Biochemist: The target is a GyrI-like domain-containing protein from Bacteroidota.

Target sequence: MDIIEFKEDIPAFYVEAEGFPSGVKEAHDKLHSLLSGDEDRPYYGISHNTEDRGIVYRAAAREMFPGEAQSLGCKGFLVAKGSYLAETLHHWRKEEGIIALTFQKLLHHPSIDPNGYCLEIYHPTGYVQCMVKLDDELLKIKSRI

Starting binder: SERAELARRAEELSRRIRRYLREAKTREEKLEAWRLIFLLIGAGYGDREFVERAERELEEAIRRREAAQ

The two are predicted to dock like this:
Amino acid sequence: MDIIEFKEDIPAFYVEAEGFPSGVKEAHDKLHSLLSGDEDRPYYGISHNTEDRGIVYRAAAREMFPGEAQSLGCKGFLVAKGSYLAETLHHWRKEEGIIALTFQKLLHHPSIDPNGYCLEIYHPTGYVQCMVKLDDELLKIKSRI
Amino acid sequence: SERAELARRAEELSRRIRRYLREAKTREEKLEAWRLIFLLIGAGYGDREFVERAERELEEAIRRREAAQ
Repeated sequence: MDIIEFKEDIPAFYVEAEGFPSGVKEAHDKLHSLLSGDEDRPYYGISHNTEDRGIVYRAAAREMFPGEAQSLGCKGFLVAKGSYLAETLHHWRKEEGIIALTFQKLLHHPSIDPNGYCLEIYHPTGYVQCMVKLDDELLKIKSRI
Repeated sequence: SERAELARRAEELSRRIRRYLREAKTREEKLEAWRLIFLLIGAGYGDREFVERAERELEEAIRRREAAQ
């Protein structure tokens, strides 16, 4: 596992799942359908805690050109620049629950932002990056030792 | 059946973990709730290990909250 920094916000657009985890597959299916099964771009899973709805999940895709989200009738989202704790999984489809176990492990890091999100990046080449947003201020404090 | 039993336990865990999250006030409690959610996802695949881990960790989290009050 490594700390990765995004230097710029990454524009994306999404379909919000109707429930979590039960609505995740349907949200991704709808997103893929809107994109006519485009397999040449990164797809994302974004999940975060809420006080009143539990976990909210968004199936998202990288916006590849300006106006794409609007043309599809989708809401936009920026994957925030900054620090993420990341783990790469190459054979994730063969191991049920490996993504969930990976996030459970990553969420033990001392600099996790509890108000941040978990990010799954499904690359066109078939691997997934499991990433958790770090609190950049806490990360600076702990790194001064 | 084992699968049906594990599914019922996972549903009960889902309700209990959501309640724990709603009541979370501290940074550590929020992170515990988050970690429990991912164990719950694993339990949804019918894996006994995930169900049993989630049950144990939820009980420990509740005990830690009660001890701090």

Structural biologist: All structures and outcomes here come from comparing computed models, and none is measured.

Biochemist: What does glycine in place of Ala43, in the binder's second helix, do?

Structural biologist: It brings a large predicted gain and becomes the incumbent. Neither residue steadily touches the target. Elsewhere, binder Arg27 reaches target Leu138, while binder Ile37 and Tyr45 lose target Phe20 and Glu96, respectively. These changes don't readily explain the gain.

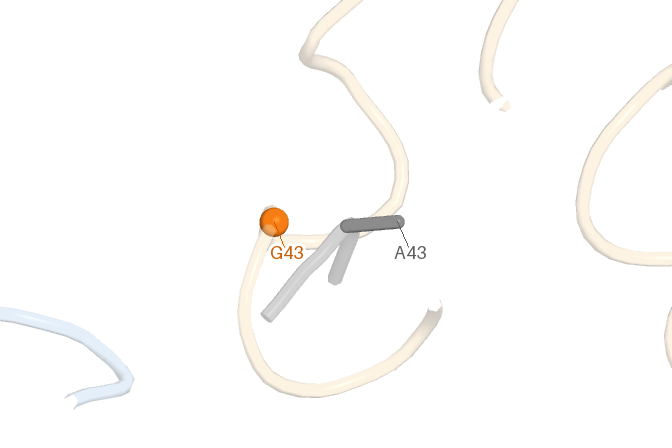
Glycine in place of Ala43, old in gray and new in orange, with no target residue (blue in these close-ups) near enough to draw. Throughout, dashed lines are the polar contacts of just the one model drawn; the description keeps to bonds found in a majority of the models.

Biochemist: And leucine in place of Ile41, with phenylalanine in place of Tyr45 in the following loop?

Structural biologist: Predicted binding is stronger, so both carry forward. Leu41 keeps target Phe20 and Pro21 but gives up Ala100, and position 45 has no steady contact before or after. Binder Leu21 gains target Thr50 and Glu51. Neither edit can be credited alone.

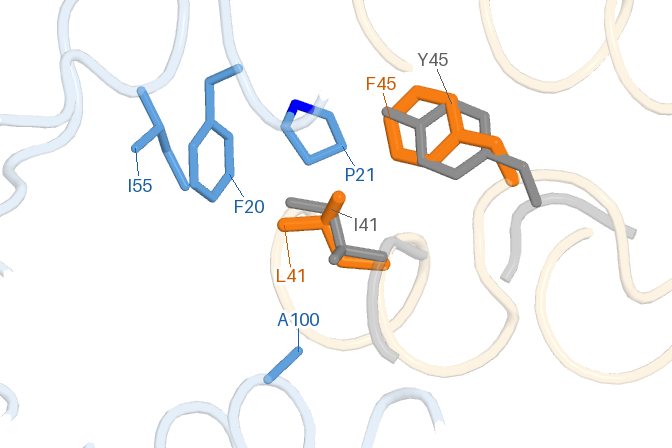
Leucine in place of Ile41 and phenylalanine in place of Tyr45, with target Phe20, Pro21, Ile55 and Ala100.

Biochemist: What about valine in place of Phe38, in helix two, with methionine in place of Phe50, in helix three?

Structural biologist: The modelled interface deteriorates sharply, and the incumbent stays. Val38 retains target Phe103, Gln104 and Leu107 but loses Ile55, Ala100 and Cys118, and the binder shifts. Met50 still meets target Leu101. Valine may underfill the site, though this step doesn't separate the edits.

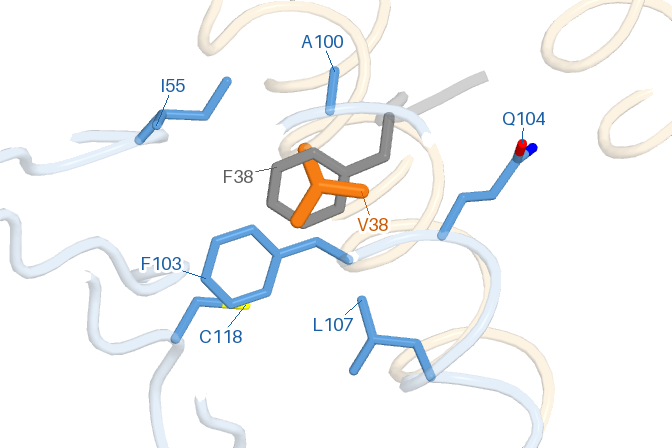
Valine in place of Phe38, with target Ile55, Ala100, Phe103, Gln104, Leu107 and Cys118.

Biochemist: Suppose helix two has tyrosine in place of Arg35?

Structural biologist: That is a large predicted loss. Arginine lies against target Leu107 and His108 and hydrogen-bonds to the Leu107 backbone. With tyrosine, the binder's placement is too uncertain to describe contacts.

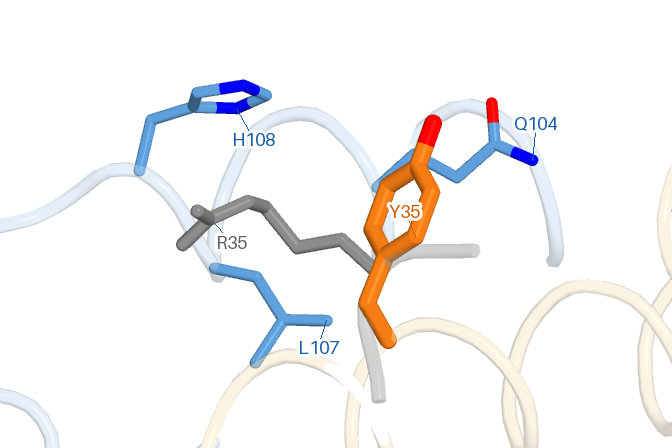
Tyrosine in place of Arg35, with target Gln104, Leu107 and His108.

Biochemist: How does methionine in place of Ser14, in helix one, fare?

Structural biologist: Predicted affinity is higher, making this the incumbent. Neither residue has a steady target contact, so the effect seems indirect. Binder Arg18 gains a hydrogen bond to the backbone of target Phe20. Binder Arg18 and Leu21 both settle against target Ile55, the former leaving Gly54 and the latter Thr50 and Glu51.

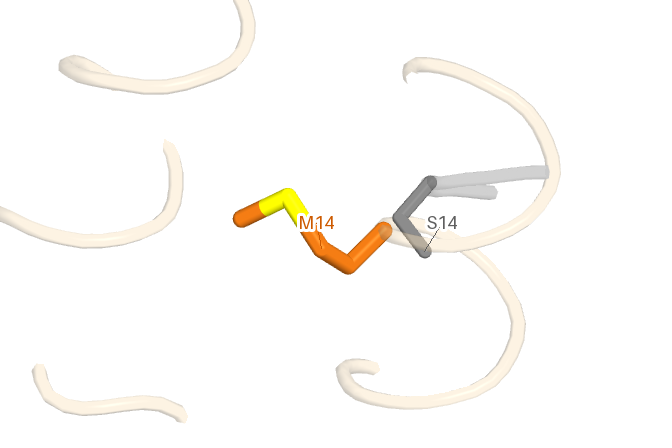
Methionine in place of Ser14, with no target residue near enough to draw.

Biochemist: Further along that helix, what about glutamate in place of Leu21?

Structural biologist: Predicted binding is much weaker. Leucine rests on target Asn49 and Ile55, whereas glutamate only grazes them and Gly54. Binder Arg18 also loses Ile55. A charged group is probably a poor cover for that hydrophobic side chain.

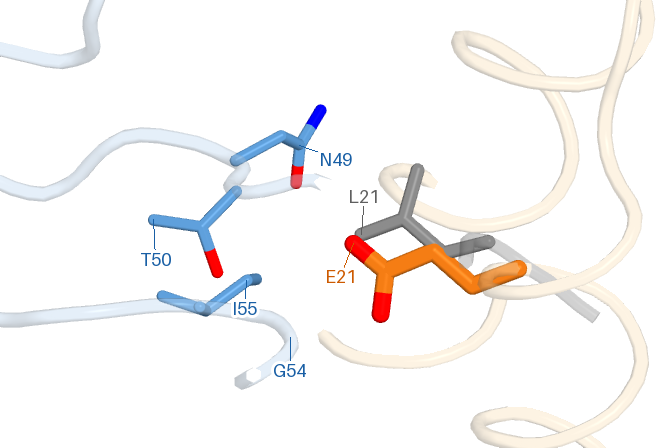
Glutamate in place of Leu21, with target Asn49, Thr50, Gly54 and Ile55.

Biochemist: And threonine in place of Ile37, with tyrosine in place of Phe38?

Structural biologist: The pair is expected to reduce affinity. Thr37 still touches target Ile55. Tyr38 keeps the phenylalanine's partners, adds target Phe20 and Ile55, and hydrogen-bonds to Ser47. However, binder Arg18 and Leu21 come off Ile55, and Arg18 loses its backbone bond, which may outweigh the additions.

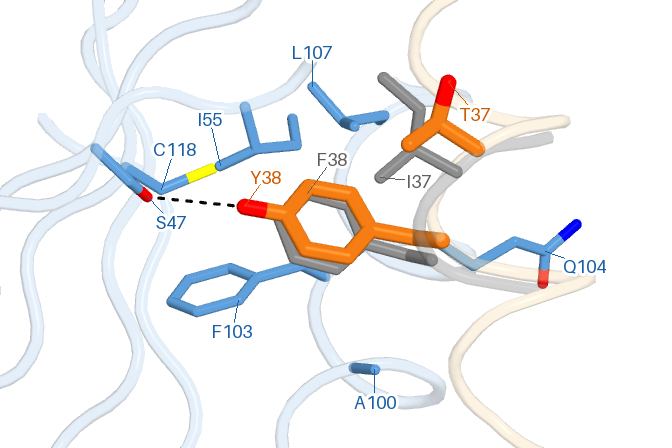
Threonine in place of Ile37 and tyrosine in place of Phe38, with target Ser47, Ile55, Phe103 and Leu107.

Biochemist: What happens with leucine in place of Phe38?

Structural biologist: Predicted affinity is far lower. Leucine holds target Ala100, Phe103 and Gln104 but misses Leu107 and Cys118. This edit stands alone, so it suggests that hydrophobicity is insufficient without the ring's size and shape.

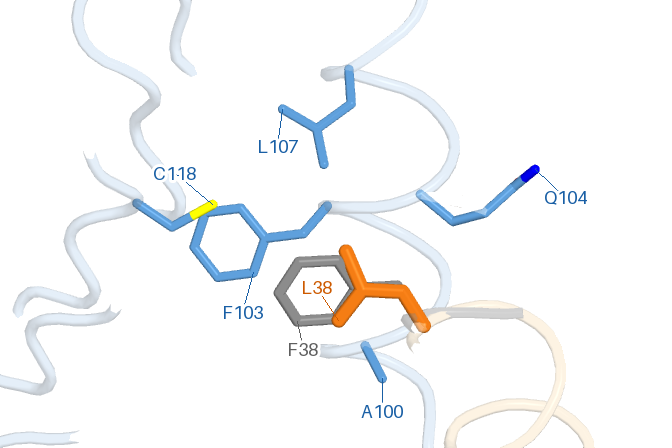
Leucine in place of Phe38, with target Ala100, Phe103, Gln104, Leu107 and Cys118.

Biochemist: And tryptophan in place of Phe50?

Structural biologist: A large predicted loss follows. Both rings lie against target Leu101, so the contacts don't explain it.

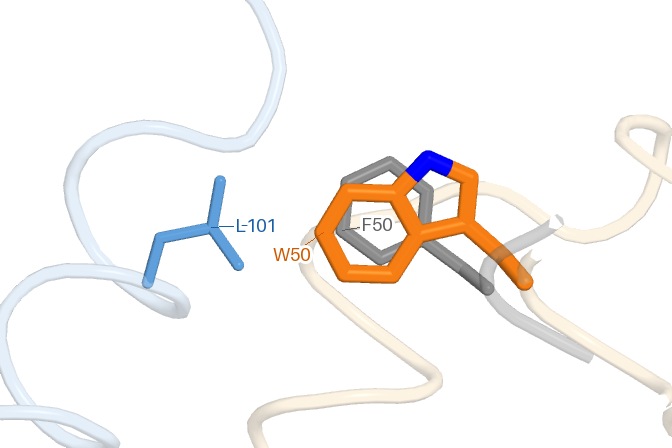
Tryptophan in place of Phe50, with target Leu101.

Biochemist: What about valine in place of Leu31 and arginine in place of Leu41, both in helix two?

Structural biologist: Together they make predicted binding much weaker. Val31 keeps target Ile112 and Pro114, while Arg41 keeps Phe20 but trades Pro21 for Ile55. The binder moves, with its Arg27 forming a salt bridge to target Asp135 and its Arg18 and Leu21 leaving Ile55. Charge among nonpolar residues may be costly, but either edit could be responsible.

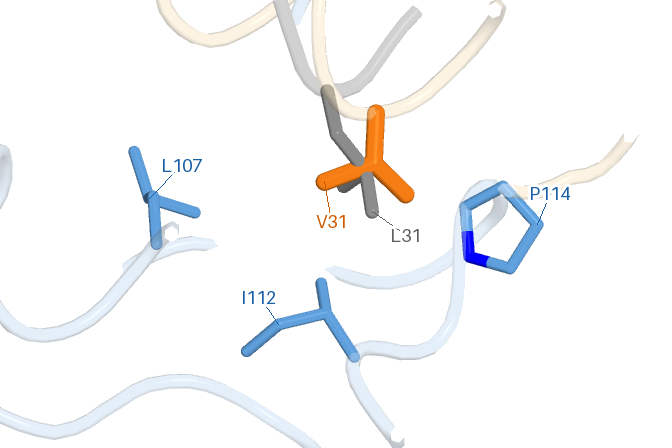
Valine in place of Leu31, with target Leu107, Ile112 and Pro114.

Biochemist: In the same helix, what does alanine in place of Leu39 do?

Structural biologist: The modelled interface deteriorates greatly. Leucine only brushes target Leu101 and Gln104, and alanine does contact Gln104. But binder Phe50 loses Leu101, so Leu39 may help position that ring.

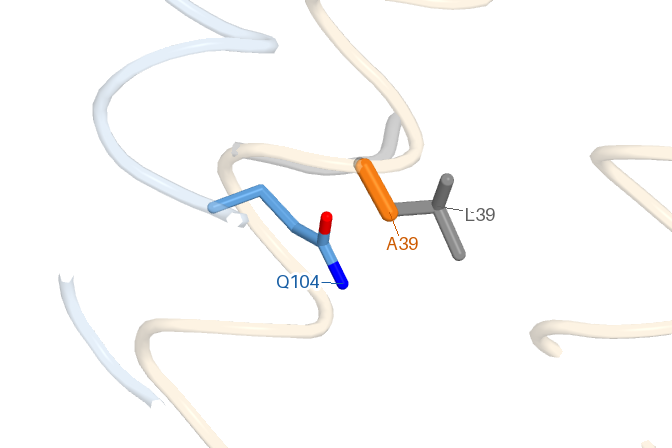
Alanine in place of Leu39, with target Gln104.

Biochemist: And tyrosine in place of Arg18, in helix one?

Structural biologist: Predicted affinity is lower. Arginine bonds to the backbone of target Phe20 and leans on Ile55. Tyrosine instead bonds to the Ile55 backbone and touches Gly54, while binder Leu21 loses Ile55. The two hydrogen bonds are apparently not interchangeable.

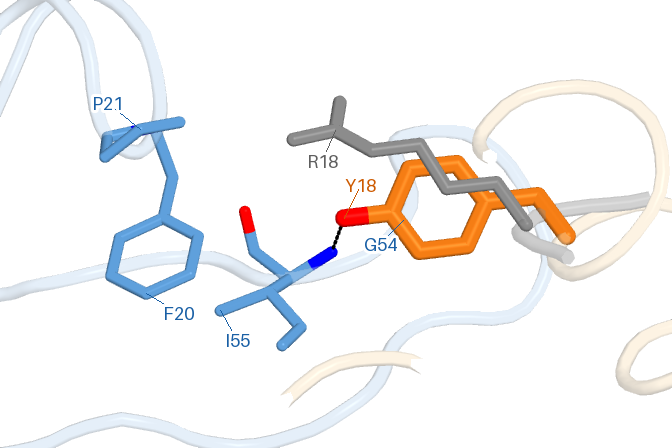
Tyrosine in place of Arg18, with target Phe20, Pro21, Gly54 and Ile55.

Biochemist: How about leucine in place of Arg35?

Structural biologist: It is expected to reduce affinity substantially. Leucine keeps target Leu107 and His108 and adds Gln104, but its side chain cannot hydrogen-bond to the Leu107 backbone. Given the tyrosine result too, this site seems to favor arginine's long, flexible hydrogen-bond donor.

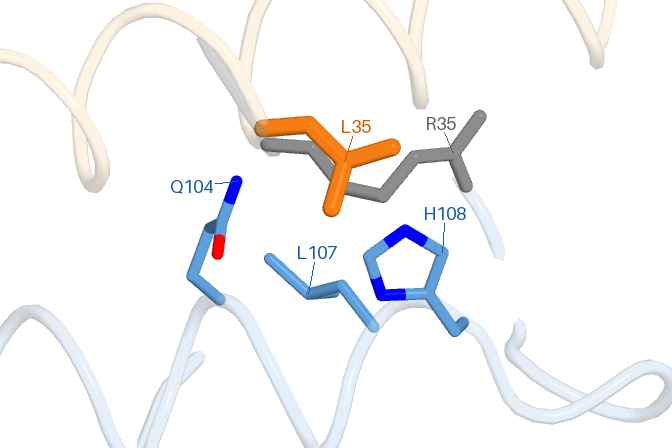
Leucine in place of Arg35, with target Gln104, Leu107 and His108.

Biochemist: And proline in place of Leu21?

Structural biologist: The predicted loss is large. Proline hardly reaches target Asn49 and loses Ile55, as does binder Arg18. Like glutamate, it gives up leucine's packing, and it may also distort the helix.

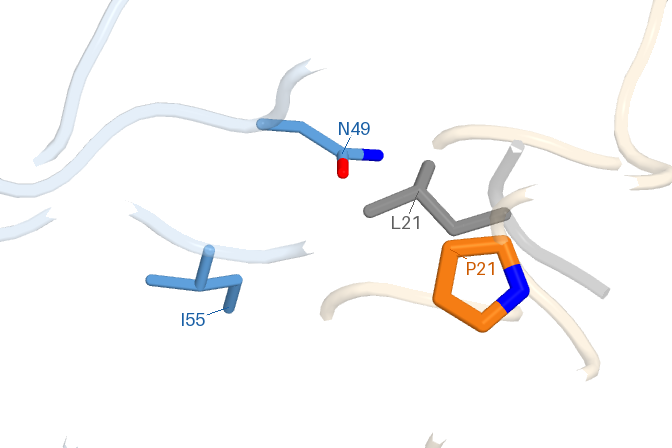
Proline in place of Leu21, with target Asn49 and Ile55.

Biochemist: What comes of isoleucine in place of Leu31?

Structural biologist: Predicted binding is far weaker. Isoleucine keeps target Ile112 and Pro114 and adds Leu107, while binder Arg18 loses Ile55. The local contacts offer little explanation. Both isoleucine and valine branch next to the backbone, which may suit this helical position poorly.

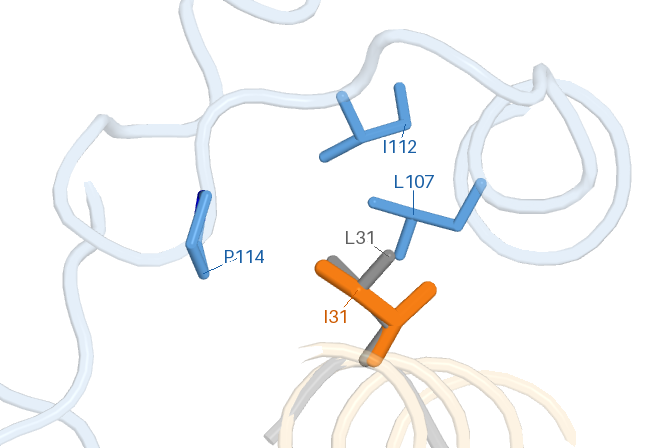
Isoleucine in place of Leu31, with target Leu107, Ile112 and Pro114.

Biochemist: And methionine in place of Phe38?

Structural biologist: Predicted affinity is much lower. Like leucine, methionine keeps target Ala100, Phe103 and Gln104 and loses Leu107 and Cys118. Binder Trp34 turns toward those two and leaves target Ser47, apparently without making up for the missing ring.

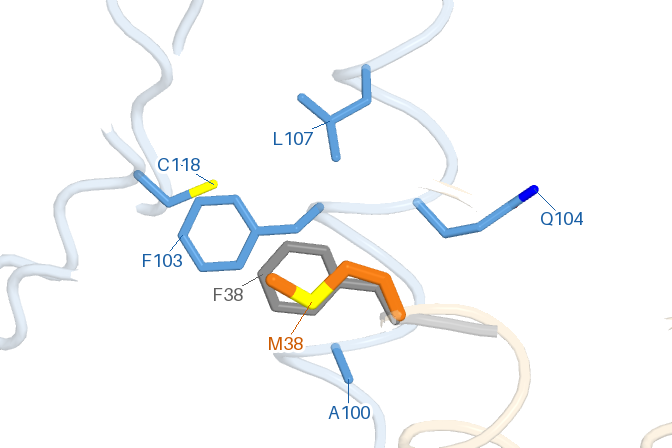
Methionine in place of Phe38, with target Ala100, Phe103, Gln104, Leu107 and Cys118.

Biochemist: What about histidine in place of Leu21, with tyrosine in place of Phe38?

Structural biologist: The modelled interface deteriorates. His21 keeps target Asn49, trades Ile55 for Thr50 and Glu51, and bonds to the Thr50 backbone. Tyr38 keeps the ring's contacts, adds target Ile55 and again bonds to Ser47, while binder Arg18 loses Phe20 and Ile55. Both tyrosine steps lose less than the nonaromatic replacements at 38, but neither isolates tyrosine.

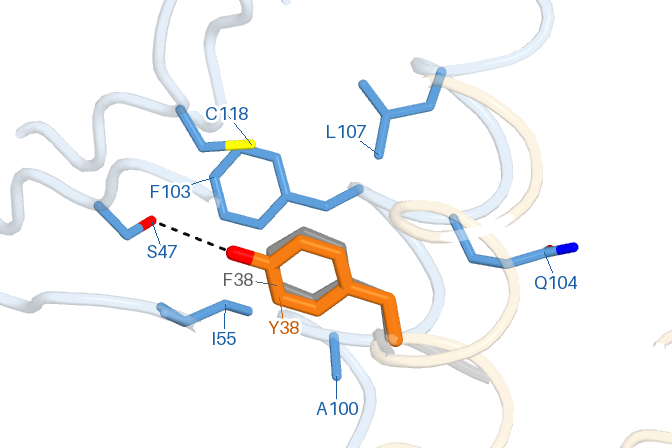
Tyrosine in place of Phe38, with target Ser47, Ile55, Phe103, Leu107 and Cys118.

Biochemist: Which design is best overall?

Structural biologist: The incumbent carrying Met14, Leu41, Gly43 and Phe45. Its interface is confidently modelled, and its predicted binding is much stronger than the starting binder's.

Final binder: SERAELARRAEELMRRIRRYLREAKTREEKLEAWRLIFLLLGGGFGDREFVERAERELEEAIRRREAAQ

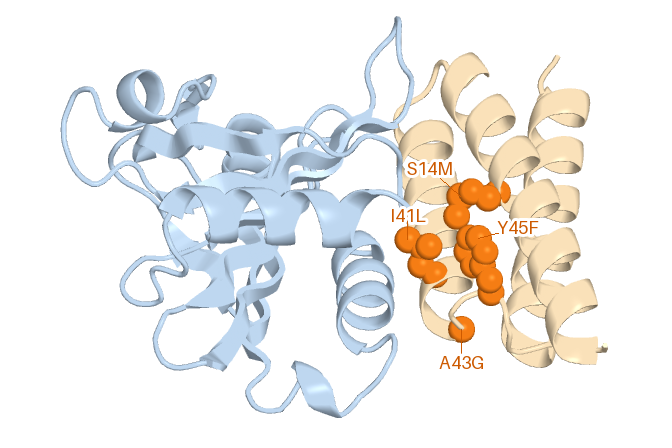
The final complex, with the target pale blue, the binder pale orange and the changed side chains as orange spheres.

Biochemist: What does this target want from a binder?

Structural biologist: The predictions favor phenylalanine at binder position 38, spanning target Ala100, Phe103, Gln104, Leu107 and Cys118. They favor arginines at 18 and 35, bonding to the backbones of target Phe20 and Leu107. Leucine suits 21, against target Asn49 and Ile55, and 31, against Ile112 and Pro114. Binder Phe50 covers target Leu101, perhaps supported by Leu39, and binder Leu41 meets target Phe20 and Pro21. Binder Arg27, Lys30 and Trp34 also carry the interface, though no step varies them.

The models disfavor nonaromatic residues at 38, replacing either favored arginine, glutamate or proline at 21, branching next to the backbone at 31, alanine at 39 and tryptophan at 50. Extra contacts alone don't ensure a predicted gain, and positions that don't touch the target, such as 14 and 43, deserve attention too.